# Mutants of a nanobody against protoporphyrinogen oxidase

The target was protoporphyrinogen oxidase from Euryarchaeota.

Target sequence: MTDTILVAYATRYGSTAEVAEAVGDELRKAGAEVDVQPIDDIQGLSRYQAVIIGSPIYMGKWLPEAQVFVERHQQYLRGIPVAYFAVGLTVAGATPDAIRKAEASMGQVRMLVNPVDIGIFPGRLESSRLSVADRAITKLIRAKTGDFRDWEAVRAWAQALRPKIARA

Starting nanobody, numbered sequentially along its chain: EVQLVESGGGVVQPGGSLRLSCAASGFTVSNASLYWYRQAAGIERELIASITVDGSTDYVDSVKGRFTISRDNSENTMYLQMNSLRAEDTGLYYCAAFLAPKRGAFFLYWGQGTLVTVSS

Folding the sequences together gives this model.
């Protein structure tokens, strides 16, 4: 098959990698040929006809390596369907402030390459996976630990994404 | 269900004006960041105007001073006022919204597009 989709991700604690694998799995179930790769392992994009790029939200932003990846490949990415996803802890509901912060987390990459879709999902926060500094900050702000990922939402997003990135 | 429906496109002479509307359902426009994109033949979609949830607006240079994005919360509708239209403004105009339809998840939604043709 000539249509191969890349799901590229950056991750600090593995949560985003697991979301990326779920996205890839749903696209494969829909008949796509999908590579799911960490950004650091990707050498070139010429074999891919669509790219989905994901990062955790850390301190209100995508990880630097994900931003650099989009910047480095922006000319190729502008010529194909691109979707973004992000994974982060969201303690607020659908308030204007929560939407403003979620939108701002992707402002730089959206200016580089316009996506056909965006999904921002809750993540997982486990004390055993955090650095000492991050554990201290987590306790100071009383952040909840646990797995808040909504796998139904992730899979539904991926299913809805398929026709937007497909070339039949 | 989130839906966006554009209207107001048509044929207009250079120097003329049009107002595009984007009627929203399934969400309140005051709870979303809203966008206008345009797509000329053979060119990828271009973001041309935005209005964030806090009301801040932004425009690409090619439309700045000529186009005005706005929203009307009572009508649940976003608008694009296009003045001093030029031939290069011809294209399919899409509205889009970034919002959270359920707690903790945020998505980008698109309308179907409305055609604007600027010709003499």
């Amino acid at each position: 098959m000539t249509d191969t989709i890349l799901v590229a991700y950056a991750t600090r604690y593995g949560s985003t990698a697991e979301v990326a694998e779920a996205v890839g799995d749903e696209l494969r179930k829909a008949g796509a040929e999908v590579d799911v790769q960490p950004i650091d392992d990707i050498q070139g994009l010429s074999r891919y006809q669509a790219v989905i790029i994901g990062s955790p939200i850390y301190m209100g932003k995508w990880l630097p390596e994900a931003q650099v990846f989009v910047e480095r490949h922006q000319q190729y990415l502008r010529g194909i369907p691109v979707a973004y996803f992000a994974v982060g802890l969201t303690v607020a509901g659908a308030t204007p402030d929560a939407i403003r912060k979620a939108e701002a987390s992707m402002g730089q990459v959206r200016m580089l390459v316009n996506p056909v879709d965006i999904g921002i999902f809750p993540g997982r926060l486990e004390s055993s996976r955090l650095s000492v500094a991050d554990r201290a900050i987590t306790k100071l702000i009383r952040a909840k630990t646990g797995d808040f990922r909504d796998w139904e939402a992730v899979r539904a997003w991926a299913q809805a994404l398929r026709p937007k990135i497909a070339r039949a | 269900e989130v839906q966006l429906v554009e209207s107001g496109g048509g044929v207009v002479q250079p120097g003329g004006s049009l107002r595009l509307s984007c009627a929203a359902s399934g969400f309140t426009v005051s709870n979303a960041s809203l966008y206008w994109y345009r797509q000329a033949a053979g060119i990828e979609r271009e973001l041309i105007a935005s209005i964030t949830v806090d009301g801040s607006t932004d425009y690409v240079d090619s439309v700045k001073g000529r186009f005005t994005i706005s929203r009307d919360n009572s009508e649940n509708t976003m608008y694009l006022q296009m003045n001093s239209l030029r031939a290069e403004d011809t294209g399919l105009y899409y509205c889009a919204a970034f919002l959270a339809p359920k707690r903790g998840a945020f998505f980008l939604y698109w309308g179907q597009g409305t055609l604007v043709t600027v010709s003499s």

All structures and binding effects described here were computed from models of the interface, not measured.

## N to W at position 31

The first mutant replaced N31 in CDR1 with tryptophan. The starting nanobody, the initial template, could not be placed reliably on the target, so the asparagine's contacts were unknown. Computed binding went down. The mutant's placement was also uncertain, leaving no structural explanation.

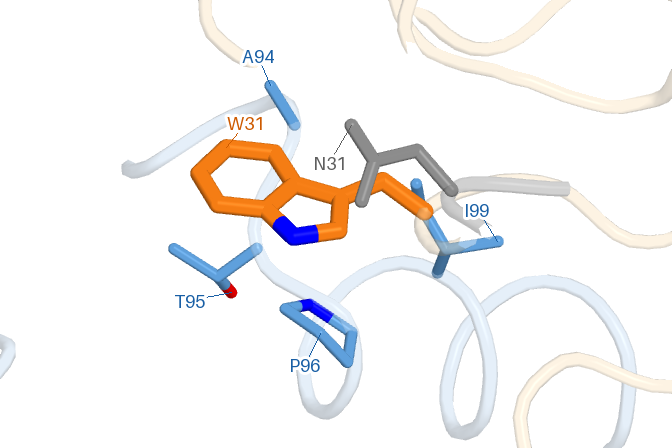
N to W at position 31 near target A94, T95, P96 and I99, with the old side chain gray, the new one orange and target residues blue. In every panel, a dashed line is a polar contact in that particular model; some don't hold up in repeat predictions, and the text doesn't count them.

## F to Q at position 106 and L to N at position 108

Two hydrophobic CDR3 residues, F106 and L108, neither with assignable contacts, became polar amides. This mutant scored below the template. It had no dependable binding mode either, and the effects of its two mutations could not be separated.

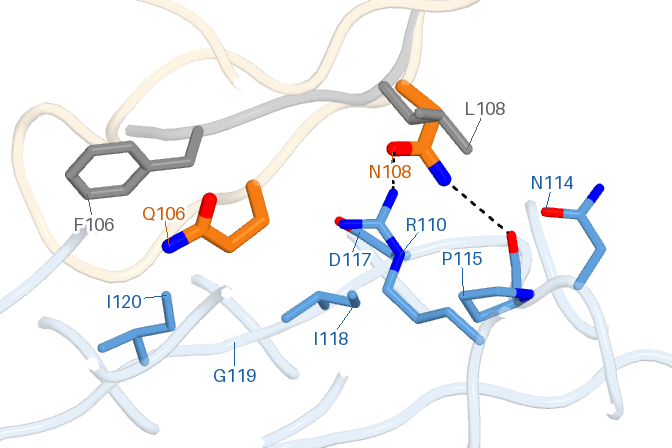
F to Q at position 106 and L to N at position 108 near target D117 to I120, with the old binder laid onto the new pose.

## F to R at position 107

Arginine introduced a positive charge in place of the CDR3 aromatic F107, whose partners were likewise undefined. The mutation was predicted to be harmful, and the starting sequence remained the template. With neither complex well defined, contacts could not account for the loss.

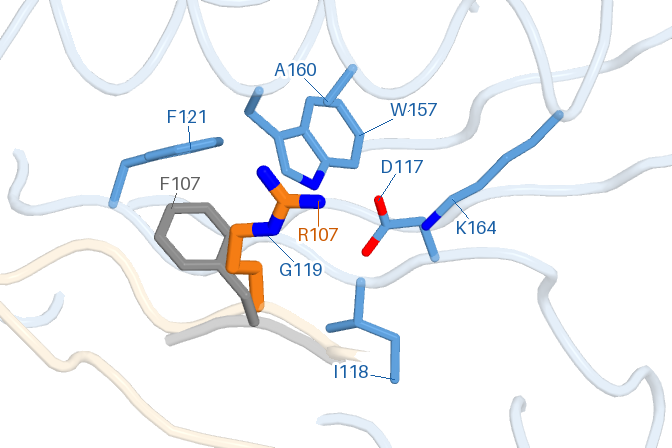
F to R at position 107, with target residues including D117, G119, F121 and W157.

## S to V at position 33

In CDR1, the small polar S33, which had no established contacts, became valine. The modelled interaction got much stronger, and this mutant became the template. The nanobody now adopted a well-defined pose, with V33 resting against target E103. The branched side chain probably suited the aliphatic stem of that glutamate, and may also have steadied the binder's neighbouring loops.

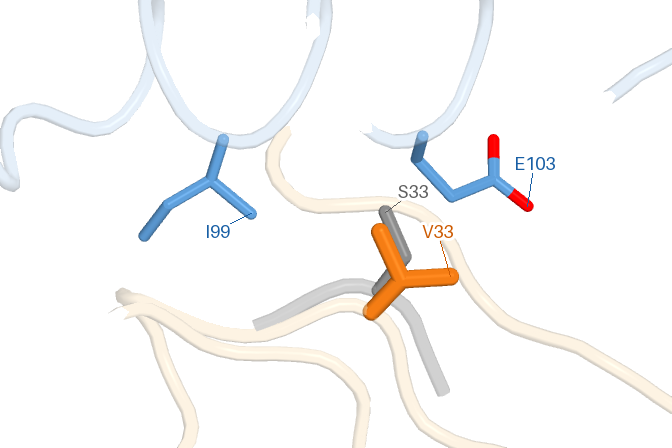
S to V at position 33 beside target I99 and E103.

## F to W at position 107

In the new template, binder F107 lay against target G119, F121 and W157. Enlarging it to tryptophan was predicted to destabilize the complex severely. The defined pose was lost, suggesting that this aromatic patch had room for a phenyl ring but not for the larger indole.

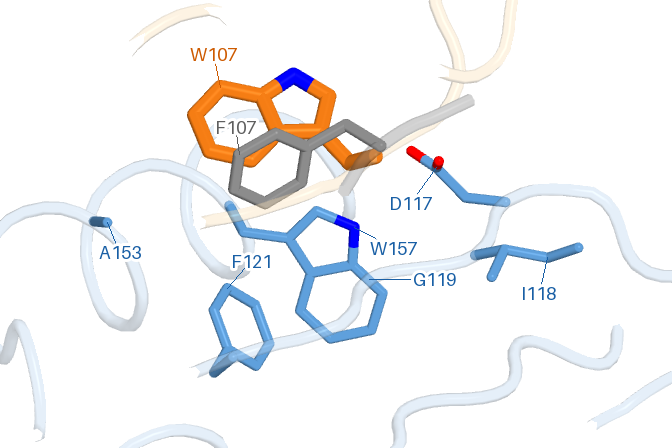
F to W at position 107, with target residues including G119, F121, A153 and W157.

## L to T at position 108

Threonine replaced CDR3 residue L108, which both leaned on target I118 and shared a main-chain hydrogen bond with it. Computed binding fell sharply, and no reliable pose remained. Threonine retains the backbone groups for that bond, so the likelier cause was poorer coverage of the isoleucine by a shorter, more polar side chain.

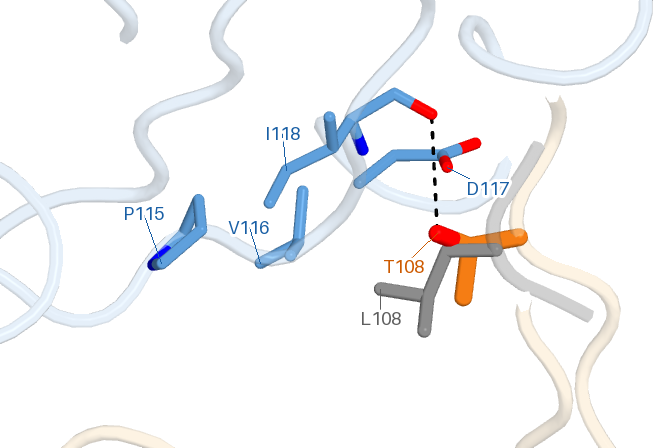
L to T at position 108 beside target P115, V116, D117 and I118.

## A to Y at position 100

A100 in CDR3, which contacted A94 in a target loop, was changed to tyrosine. The mutant scored far below the template. Its contacts could not be assigned, but a phenol ring plausibly overfilled a space suited to a methyl group.

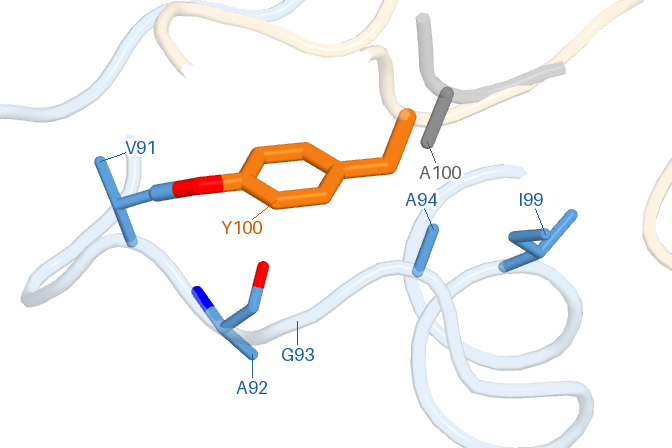
A to Y at position 100 near target V91 to A94 and I99.

## A to L at position 100

The same alanine, adjoining target A94, was next replaced by the aliphatic leucine. The modelled interaction became much weaker, and alanine was retained. The pose was again uncertain. Since aromatic and aliphatic replacements both fared badly, size was the probable constraint.

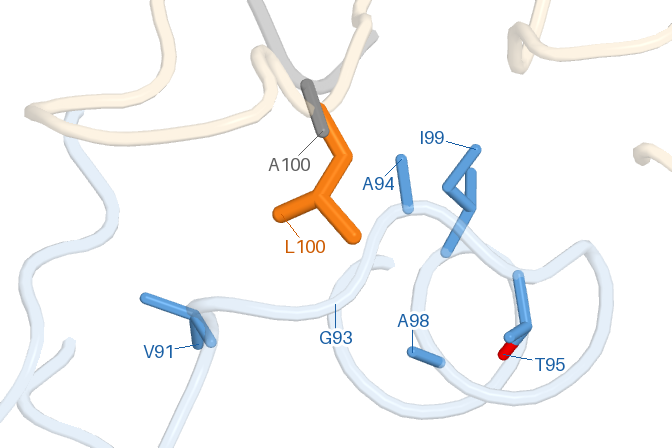
A to L at position 100, with target residues including G93, A94, A98 and I99.

## L to N at position 108

Asparagine was introduced alone at binder L108, the partner of target I118. This was predicted to be very harmful, and the nanobody no longer had a settled placement. As with threonine, the result suggested that the position needed a nonpolar side chain in addition to its backbone hydrogen bond.

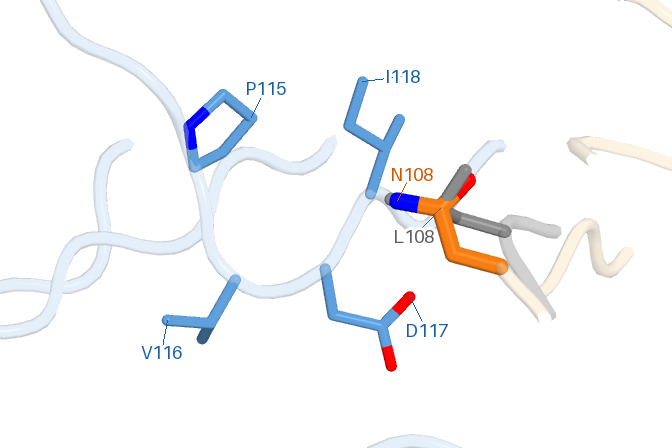
L to N at position 108 beside target P115 to I118.

## F to I at position 98 and F to Y at position 106

Two CDR3 phenylalanines changed together, F98 to isoleucine and F106 to tyrosine. Both had touched target I99, A102 and I120. Binder F98 also reached target E103, while F106 met target A98 and formed a backbone hydrogen bond with target I120.

Computed binding dropped steeply, and the template was kept. The mutant lacked a trustworthy pose. Removing one ring may have left a gap between the target's helix and strand, or the added hydroxyl may have been costly to bury, but neither effect was isolated.

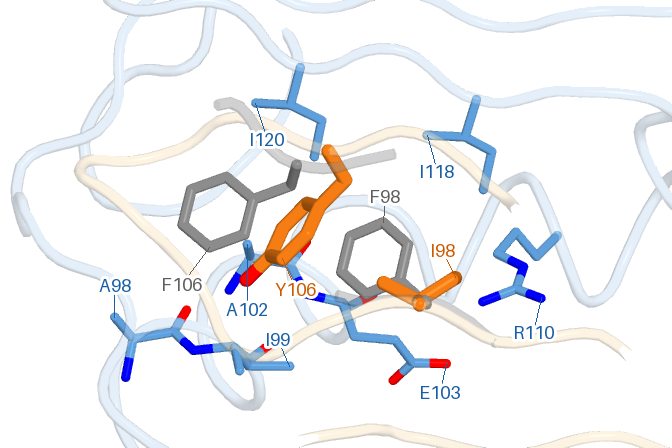
F to I at position 98 and F to Y at position 106 near target I99, A102, E103 and I120, with the mutant laid onto the template's pose.

## T to I at position 57 and R to E at position 103

T57 in CDR2, which had no persistent target contact, became isoleucine, and R103 in CDR3, which lay against target G93, became glutamate. Together the mutations were predicted to stabilize the complex, and both were carried forward.

Binder I57 still had no regular partner, and binder E103 still touched target G93, so the contacts did not explain the gain. Charge reversal or an indirect effect on loop shape might have contributed, but neither mutation could be credited alone.

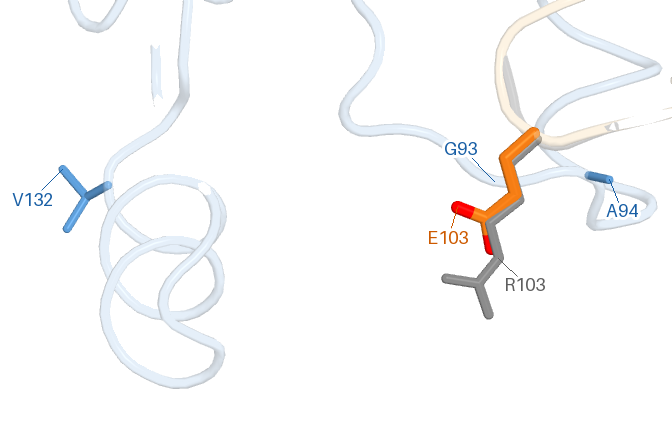
R to E at binder position 103 near target G93, A94 and V132.

## F to L at position 98

Leucine replaced binder F98, whose ring spanned target I99, A102 and E103 on the helix and I120 on the strand. The modelled interaction weakened greatly, and the pose became unreliable. Hydrophobicity alone appeared insufficient: a broad, flat ring was probably needed to bridge these surfaces, consistent with the double mutant that carried isoleucine here.

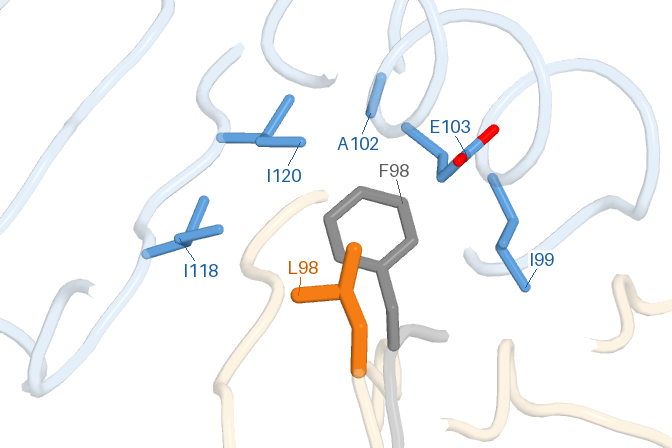
F to L at position 98 among target I99, A102, E103, I118 and I120.

## A to M at position 105

A105 in CDR3, which only grazed target I120 and P122, was lengthened to methionine. Computed binding went up, making this mutant the template. M105 settled against target P122, D150 and A153. Its flexible, largely nonpolar side chain probably covered surface beyond the reach of alanine.

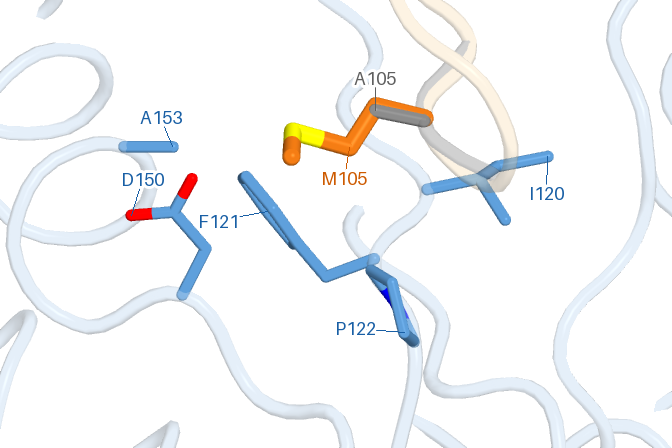
A to M at position 105 with target I120, F121, P122, D150 and A153.

## K to I at position 102

Isoleucine was substituted for CDR3 residue K102, which formed a salt bridge with target D150. The mutant scored far below the template and was dropped. I102 made no lasting target contact, and binder A100 lost its contact with target I99. The charge pair therefore seemed both to attract the target and to position the surrounding loop.

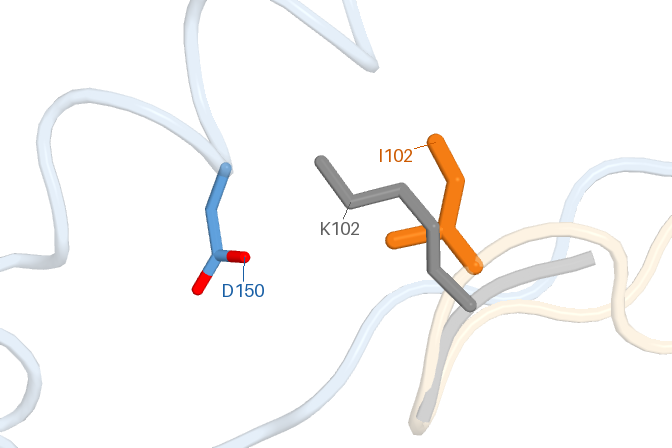
K to I at position 102 beside target D150.

## V to N at position 33 and L to P at position 99

Binder V33, which rested on target E103, became asparagine, while binder L99, which only brushed target I99, became proline. The pair was predicted to be strongly destabilizing, and no clear binding mode survived. Asparagine may have undone the nonpolar packing of valine, or proline may have distorted CDR3; their shares were unresolved.

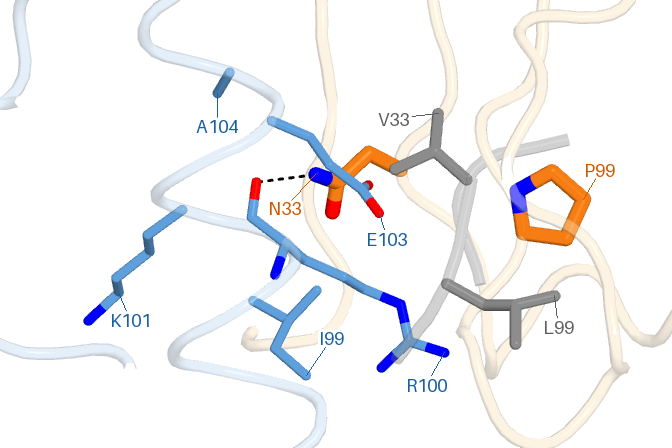
V to N at position 33 and L to P at position 99 near target I99, R100, K101, E103 and A104.

## The best design and what the predictions favored

The best design combined S to V at position 33, T to I at position 57, R to E at position 103 and A to M at position 105. It scored far above the starting nanobody and had a confidently modelled interface.

Final sequence: EVQLVESGGGVVQPGGSLRLSCAASGFTVSNAVLYWYRQAAGIERELIASITVDGSIDYVDSVKGRFTISRDNSENTMYLQMNSLRAEDTGLYYCAAFLAPKEGMFFLYWGQGTLVTVSS

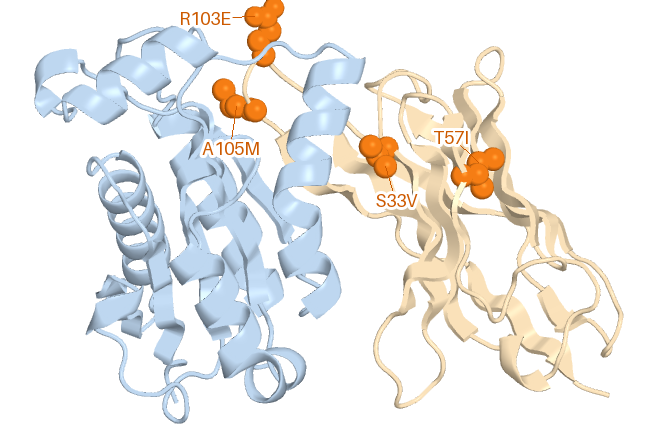
The whole final complex, with the target pale blue, the binder pale orange and side chains that differ from the start as orange spheres.

CDR3 carried most of the modelled interface. Binder F106 and L108 paired through their backbones with target strand residues I120 and I118, and binder G104 did so with target loop residues A92 and G93. Outside CDR3, binder N31 hydrogen-bonded to the backbone of target A94, and binder Y35 and Y37 to target R110, while binder V53 lay against target P96, I99 and R100. Of those four binder residues, only N31 was varied.

The predictions favored a binder with phenylalanine at positions 98 and 107, leucine at 108 and a compact nonpolar valine at 33. They also favored a small residue at 100, a positive charge at 102 facing target D150, and a long hydrophobic side chain at 105. Support for binder F106, I57 and E103 came only from paired mutations. The changes to avoid, by these predictions, were added bulk at 31 or 100, a larger or charged residue at 107, polar residues at 108, and removal of the ring at 98 or the salt bridge at 102.